# Changing a minibinder against a Toprim domain-containing protein

The target was a Toprim domain-containing protein from Nitrososphaerota.

Target sequence: MKEIVRYLNESCDEGAVILVEGVSDRKALLERGVKGKIITLHEFLRNFKTDIKGLKLITLLDLDREGENILRRIEEKYSTLLRLDNSARMRLRMTQRYKRGLRTIHQIFMPP

Starting binder: NNYTEEQLKRIEKREKAAKRIRGKYSKKIEKKEGDEETQNKIFDLLEEYYVTLDDEVMSPEEYEEKLKKIVQ

Backbone model:
Amino acid sequence: MKEIVRYLNESCDEGAVILVEGVSDRKALLERGVKGKIITLHEFLRNFKTDIKGLKLITLLDLDREGENILRRIEEKYSTLLRLDNSARMRLRMTQRYKRGLRTIHQIFMPP
Amino acid sequence: NNYTEEQLKRIEKREKAAKRIRGKYSKKIEKKEGDEETQNKIFDLLEEYYVTLDDEVMSPEEYEEKLKKIVQ
């Protein structure tokens, strides 16, 4: 977990933005020590009219079936405009909380 | 990005409702994988639901009703 948080902070220092599904997910990331810019799906869908060509978007959508479906739609719609990075999301599958069956970002990142 | 506390509470409630509703229809949505027209309608509906902070524009119940029709 500390290594994933470090990756997120380093990426955001370089200009990346983190996408989560909801406000609870953003709160958990902030409480876990993520310091970069975090936007929710709601904010992304409302405000996606600015020039963001080439922006690195770190996708931290929930690891359940609904989050996977949303991710595929975002990839299909935005993969030629944005630099999508799913690597942190894929690494979460190796965490103890994921192995225990937790699937939402706020559950996985909630402080101990 | 300048949401009031009351707006944030409304956003969170609406997010939780959409998550629950999408979960309820998750198998039907999955069965439409590969049907790009239907998948675009599903995503556009989610966008329409999220553009407003107000149940009077589209309530969770209206969102569910429209989603159900799309994925029949």

All structures and binding effects here were predicted rather than measured, and experiments might disagree.

## 1. R22P+E47L

We began with R22P+E47L, and computed binding went down against the starting design, our reference. In the binder's first helix, R22 had only grazed target E66 and I70, and proline settled against E66. In the second helix, leucine touched target L45 just as glutamate had. Proline lacks the backbone NH that a helix needs, which made it a suspect, though the changes were not separated.

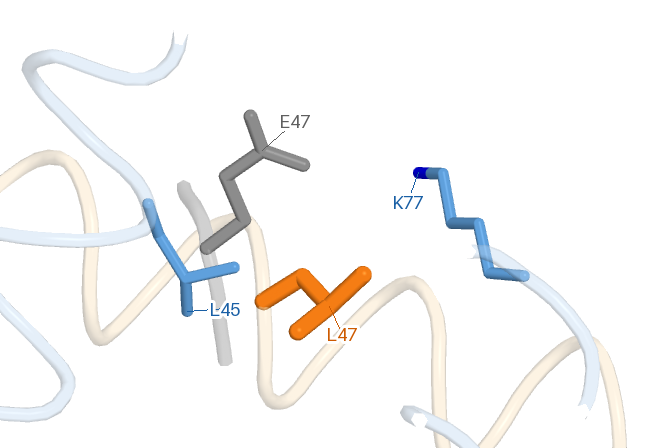
E47L beside target L45 and K77, with the old side chain gray, the new one orange and target residues blue. Only one of the repeated predictions is pictured each time, with dashes for its possible hydrogen bonds; the discussion ignores those that don't recur across predictions.

## 2. E15L

E15L was computed to be unfavorable. This first-helix glutamate had rested on target G22 and hydrogen-bonded to the backbone of V23. Leucine leaned on target E21 instead, and it probably paid for having no way to accept that bond.

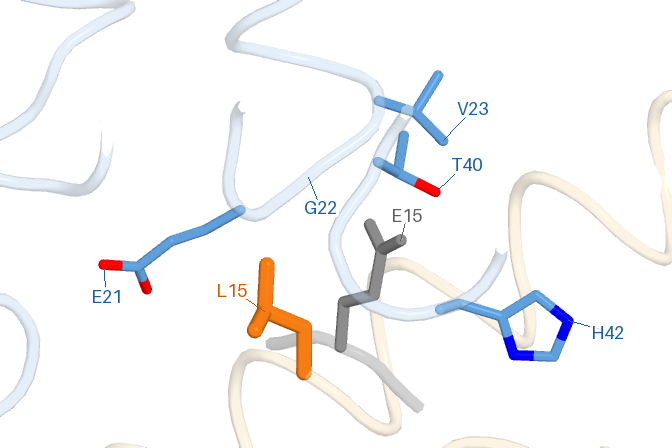
E15L with target E21, G22, V23, T40 and H42.

## 3. E15D+L53Q

With E15D+L53Q, the modelled interface deteriorated severely. The binder could no longer be placed reliably, so we had no new contacts to read. Aspartate may have been too short to reach the backbone of target V23, but the loop residue L53, formerly against target H42, had changed too.

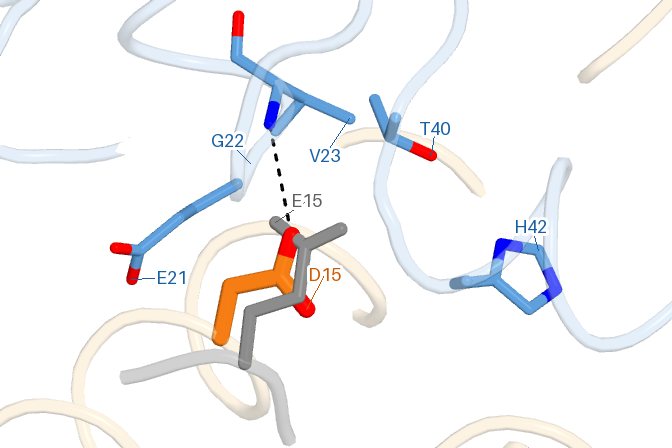
E15D with target E21, G22, V23, T40 and H42.

## 4. E30D+E47H

E30D+E47H left computed binding about level, and the reference stayed. Here the shorter acid sufficed: D30, in the first helix, kept both the contact and the salt bridge with target R65. Histidine still lay against target L45 and added a hydrogen bond to its backbone, with no net benefit to the mutant.

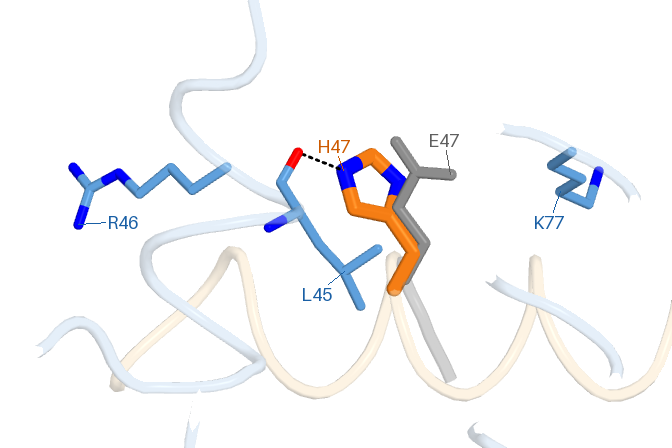
E47H with target L45, R46 and K77.

## 5. E33D+Q39E

For E33D+Q39E, computed binding went down. Shortening E33, in the loop between the helices, cost its salt bridge to target R72. In the second helix, Q39 had hydrogen-bonded to target N69 and touched R73, whereas glutamate paired with R72 and R73. Meanwhile, binder E36 lost its bridge to R73, so the new charge may merely have replaced existing partners.

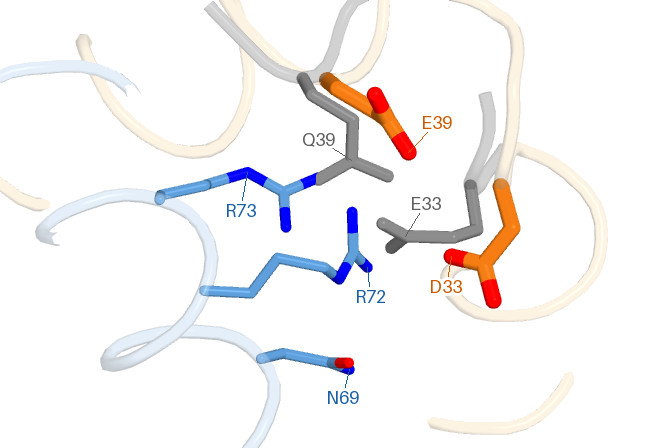
Q39E and E33D with target N69, R72 and R73.

## 6. E36S+L53D

E36S+L53D improved the modelled interface and became the reference. Curiously, neither new side chain held a lasting contact. E36, in the second helix, had bridged to target R73 but also sat near the like-charged E76, and serine gave up both. Aspartate dropped leucine's contact with target H42, while binder Q39 gained a hydrogen bond to R73. Relief of repulsion may have helped, though neither change was tested alone.

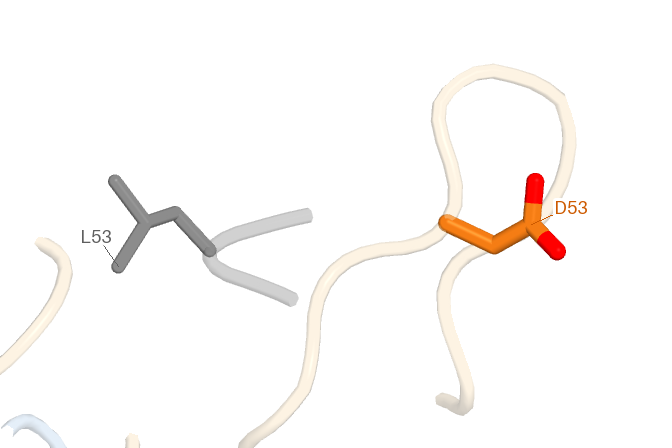
L53D, with the old binder laid onto the new pose and no target residue near enough to draw.

## 7. R22V+E33A

R22V+E33A was computed to be unfavorable. In the new reference, R22 formed a salt bridge with target E21, and valine offered only a contact with E66. Alanine removed the bridge from binder E33 to target R72, and binder Q39 lost its hydrogen bonds to N69 and R73. New polar contacts from binder N40 and D53 apparently could not compensate.

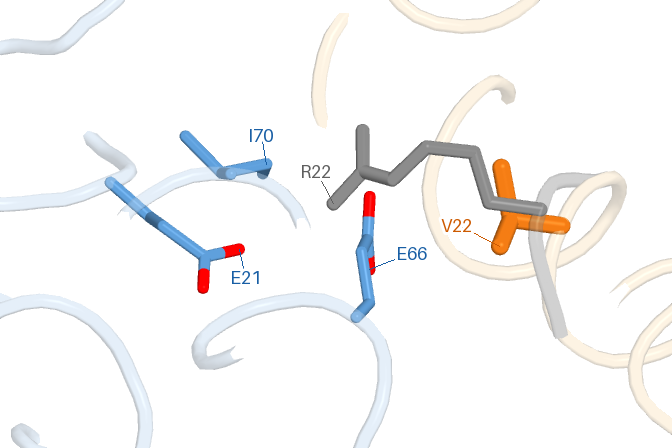
R22V with target E21, E66 and I70.

## 8. L8E+Y50Q

Computed binding went down with L8E+Y50Q. L8, in the first helix, had scarcely reached the target, while glutamate met V23 and formed a salt bridge with R26. In the second helix, Q50 kept the backbone hydrogen bond to target H42 but traded tyrosine's packing against L41 and H42 for a contact with L45. Losing the broad aromatic ring may have outweighed the added bridge.

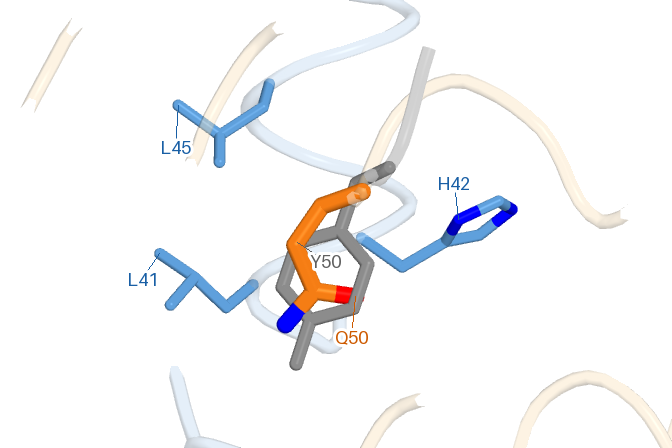
Y50Q with target L41, H42 and L45.

## 9. E47T+V51K

Computed binding went up with E47T+V51K, and this mutant became the reference. Threonine kept the contact with target L45, placing a small, uncharged side chain beside a hydrophobic one. Further along the second helix, lysine gave up valine's contact with target R46, and binder D53 now formed a salt bridge to that arginine. Binder R22 also came to rest on target I70. The gain may therefore have been indirect, and it belonged to the pair.

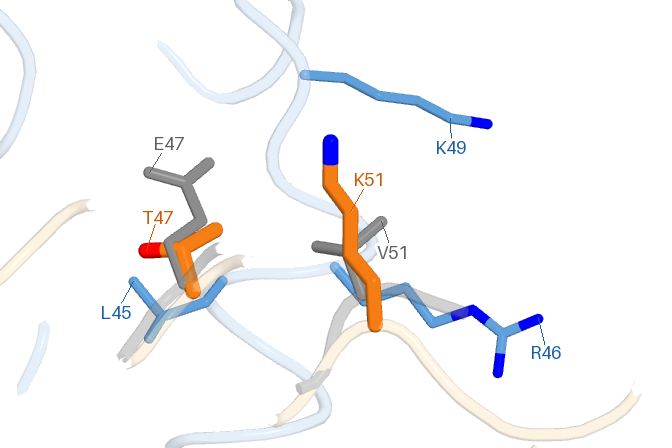
V51K and E47T with target L45, R46 and K49.

## 10. E12Y+S26Q

The modelled interface deteriorated with E12Y+S26Q, although both first-helix positions gained contacts. Tyrosine touched target S24 as well as V23, which glutamate had already reached. Serine had merely brushed target R65 and E66, while glutamine lay against both and hydrogen-bonded to the R65 backbone. The contacts did not explain this result.

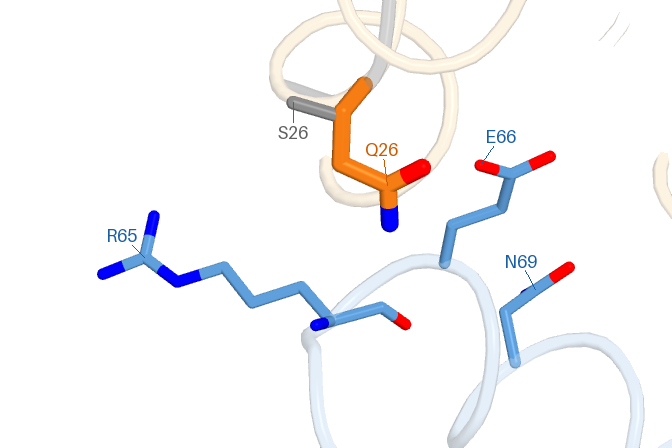
S26Q with target R65, E66 and N69.

## 11. E12K+K19M

E12K+K19M sent computed binding down sharply. Position 12 still touched target V23 despite its reversed charge. But K19, in the first helix, had formed salt bridges with target E21, D62 and D64, and methionine could only rest against E21. Leaving this acidic cluster without its lysine was the likelier cause, though binder R22 and Q39 lost hydrogen bonds as well.

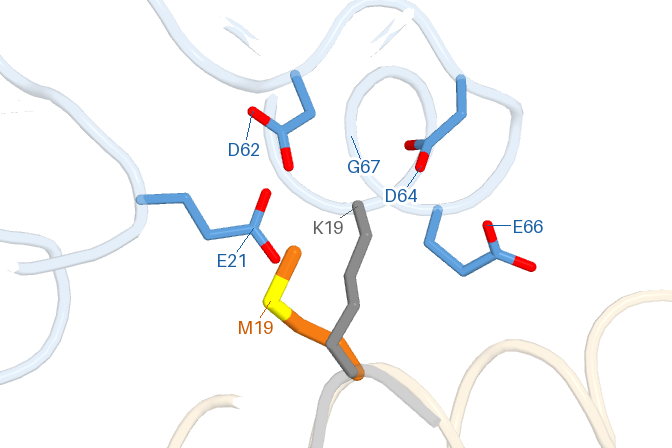
K19M with target E21, D62, D64, E66 and G67.

## 12. R22Q

R22Q was computed to be roughly neutral and was not carried forward. Arginine had by now been hydrogen-bonding to target N69 and lying against I70, and glutamine moved to E66. Evidently the prediction did not depend on a positive charge here.

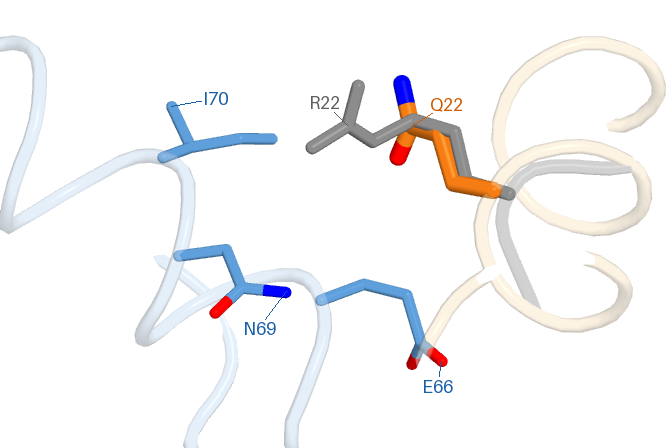
R22Q with target E66, N69 and I70.

## 13. G23R+L46W

G23R+L46W was computed to be strongly unfavorable. In the first helix, arginine only skimmed target D64 and E66, adding little over glycine. In the second, L46 had lightly touched target L41 and I70, and tryptophan pressed against both, plus L45. Binder F43 lost its own contact with L45, suggesting that the extra bulk disturbed the fit, though either change could have been responsible.

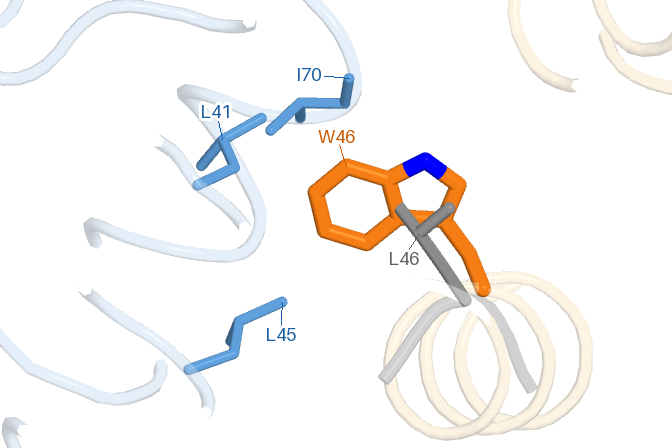
L46W with target L41, L45 and I70.

## 14. I11G+Q39D

With I11G+Q39D, computed binding went down steeply. Glycine removed most of the first-helix contact between I11 and target H42, and it also tends to loosen helices. Aspartate stayed against target R73 but lost glutamine's hydrogen bonds to N69 and R73. Binder K19 lost its bridge to target D64 too, hinting at a wider shift.

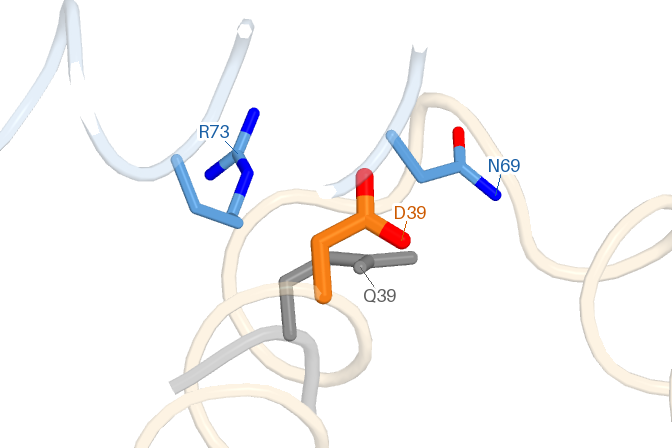
Q39D with target N69 and R73.

## 15. L46S

L46S alone made the modelled interface deteriorate badly. Leucine's contact with target L41 and I70 had been faint, and serine held none. Yet binder I11 also let go of target H42, and binder R22 left N69 and I70. Perhaps leucine supported the binder's own packing and thereby positioned other side chains.

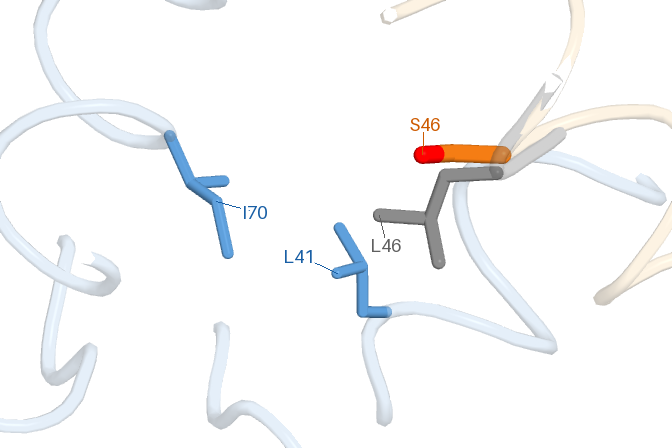
L46S with target L41 and I70.

## 16. S26R

S26R was computed to be highly unfavorable. Where serine had grazed target R65 and E66, arginine found no stable partner. Binder R22 swung from target N69 and I70 to E21, and binder E33 lost a salt bridge to R73. A long, positive side chain near target R65 may have caused crowding or repulsion.

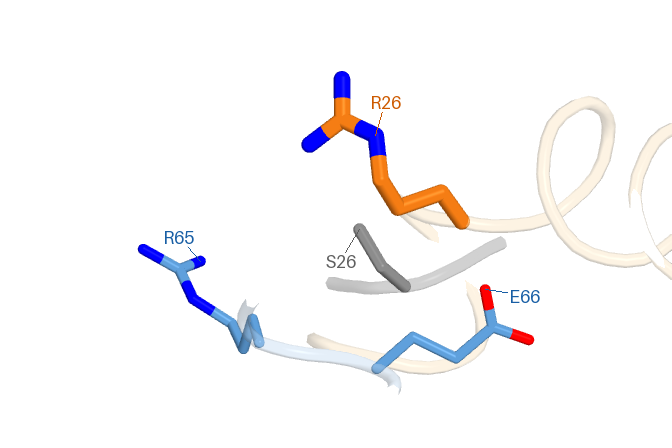
S26R with target R65 and E66.

## 17. I11N

For I11N, computed binding went down a long way. Asparagine still touched target H42, as isoleucine had, but binder K19, Q39 and D53 lost polar links to target D64, R73 and R46, respectively. The local contact explained little, although the hydrophobic side chain may have helped seat the first helix.

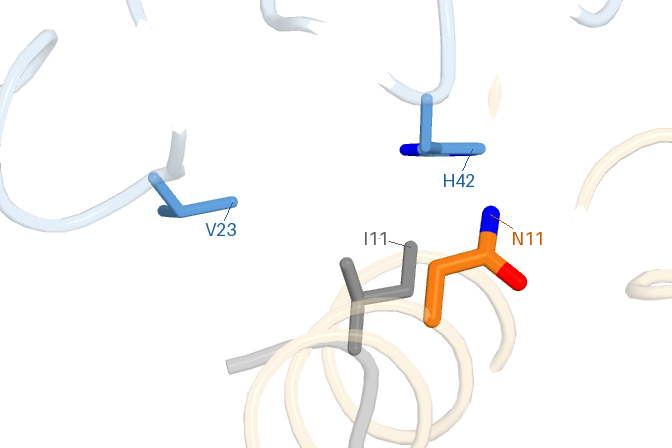
I11N with target V23 and H42.

## 18. N40D

N40D improved the modelled interface and became the reference. This second-helix asparagine had lacked a regular partner, whereas aspartate formed a salt bridge with target K77. Binder E15 also gained a hydrogen bond to target H42. Adding a complementary charge with almost no change in size was the likely benefit.

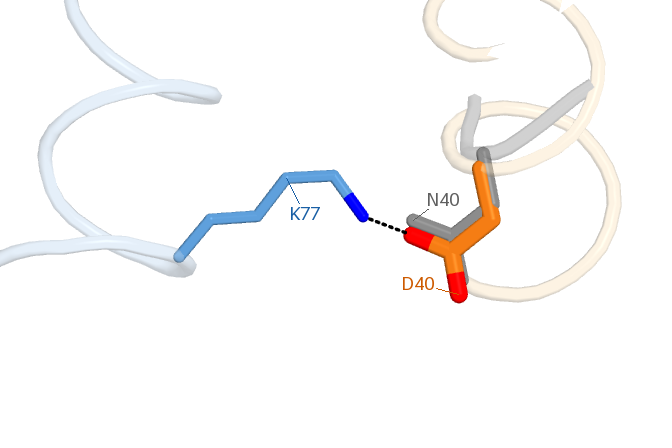
N40D with target K77.

## What the predictions favored

The best design carried E36S+N40D+E47T+V51K+L53D. Its computed binding was far above that of the start, and its interface was predicted with confidence.

Final binder: NNYTEEQLKRIEKREKAAKRIRGKYSKKIEKKEGDSETQDKIFDLLTEYYKTDDDEVMSPEEYEEKLKKIVQ

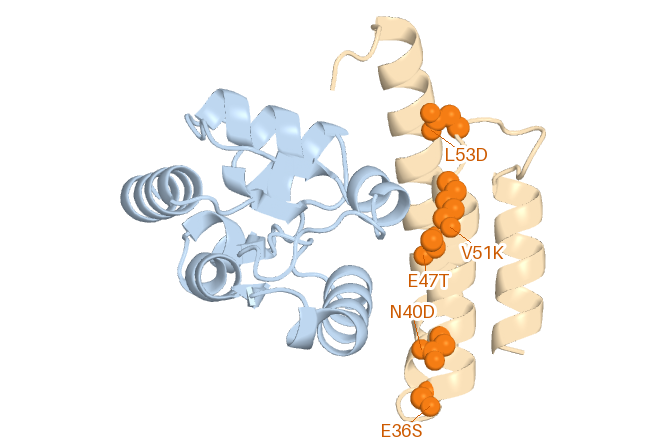
The final complex, with the target pale blue, the binder pale orange and side chains that differ from the start as orange spheres.

So what did this target want? Along the binder's first helix, the predictions favored a hydrophobic I11 against target H42, a glutamate at 15 reaching the V23 backbone, and a positive K19 facing E21, D62 and D64. Acids suited the target's basic residues: binder E30 met R65, E33 met R72 and R73, D40 met K77, and D53 met R46.

Along the second helix, they favored a neutral Q39 bonding to target N69 and R73, a medium-sized hydrophobic residue at 46, and a small T47 beside target L45, accompanied by K51. Binder Y50 covered target L41 and H42, while F43, which was never varied, lay across L45, R73, I74 and K77. The evidence for positions 19, 33, 39, 47 and 50 came only from paired changes.

The predictions argued against long side chains at binder position 26, a polar residue at 11 or 46 and, more tentatively, a helix proline at 22 or an acid beside target E76. Extra contacts alone did not ensure better computed binding, and residues that hardly met the target could still matter greatly.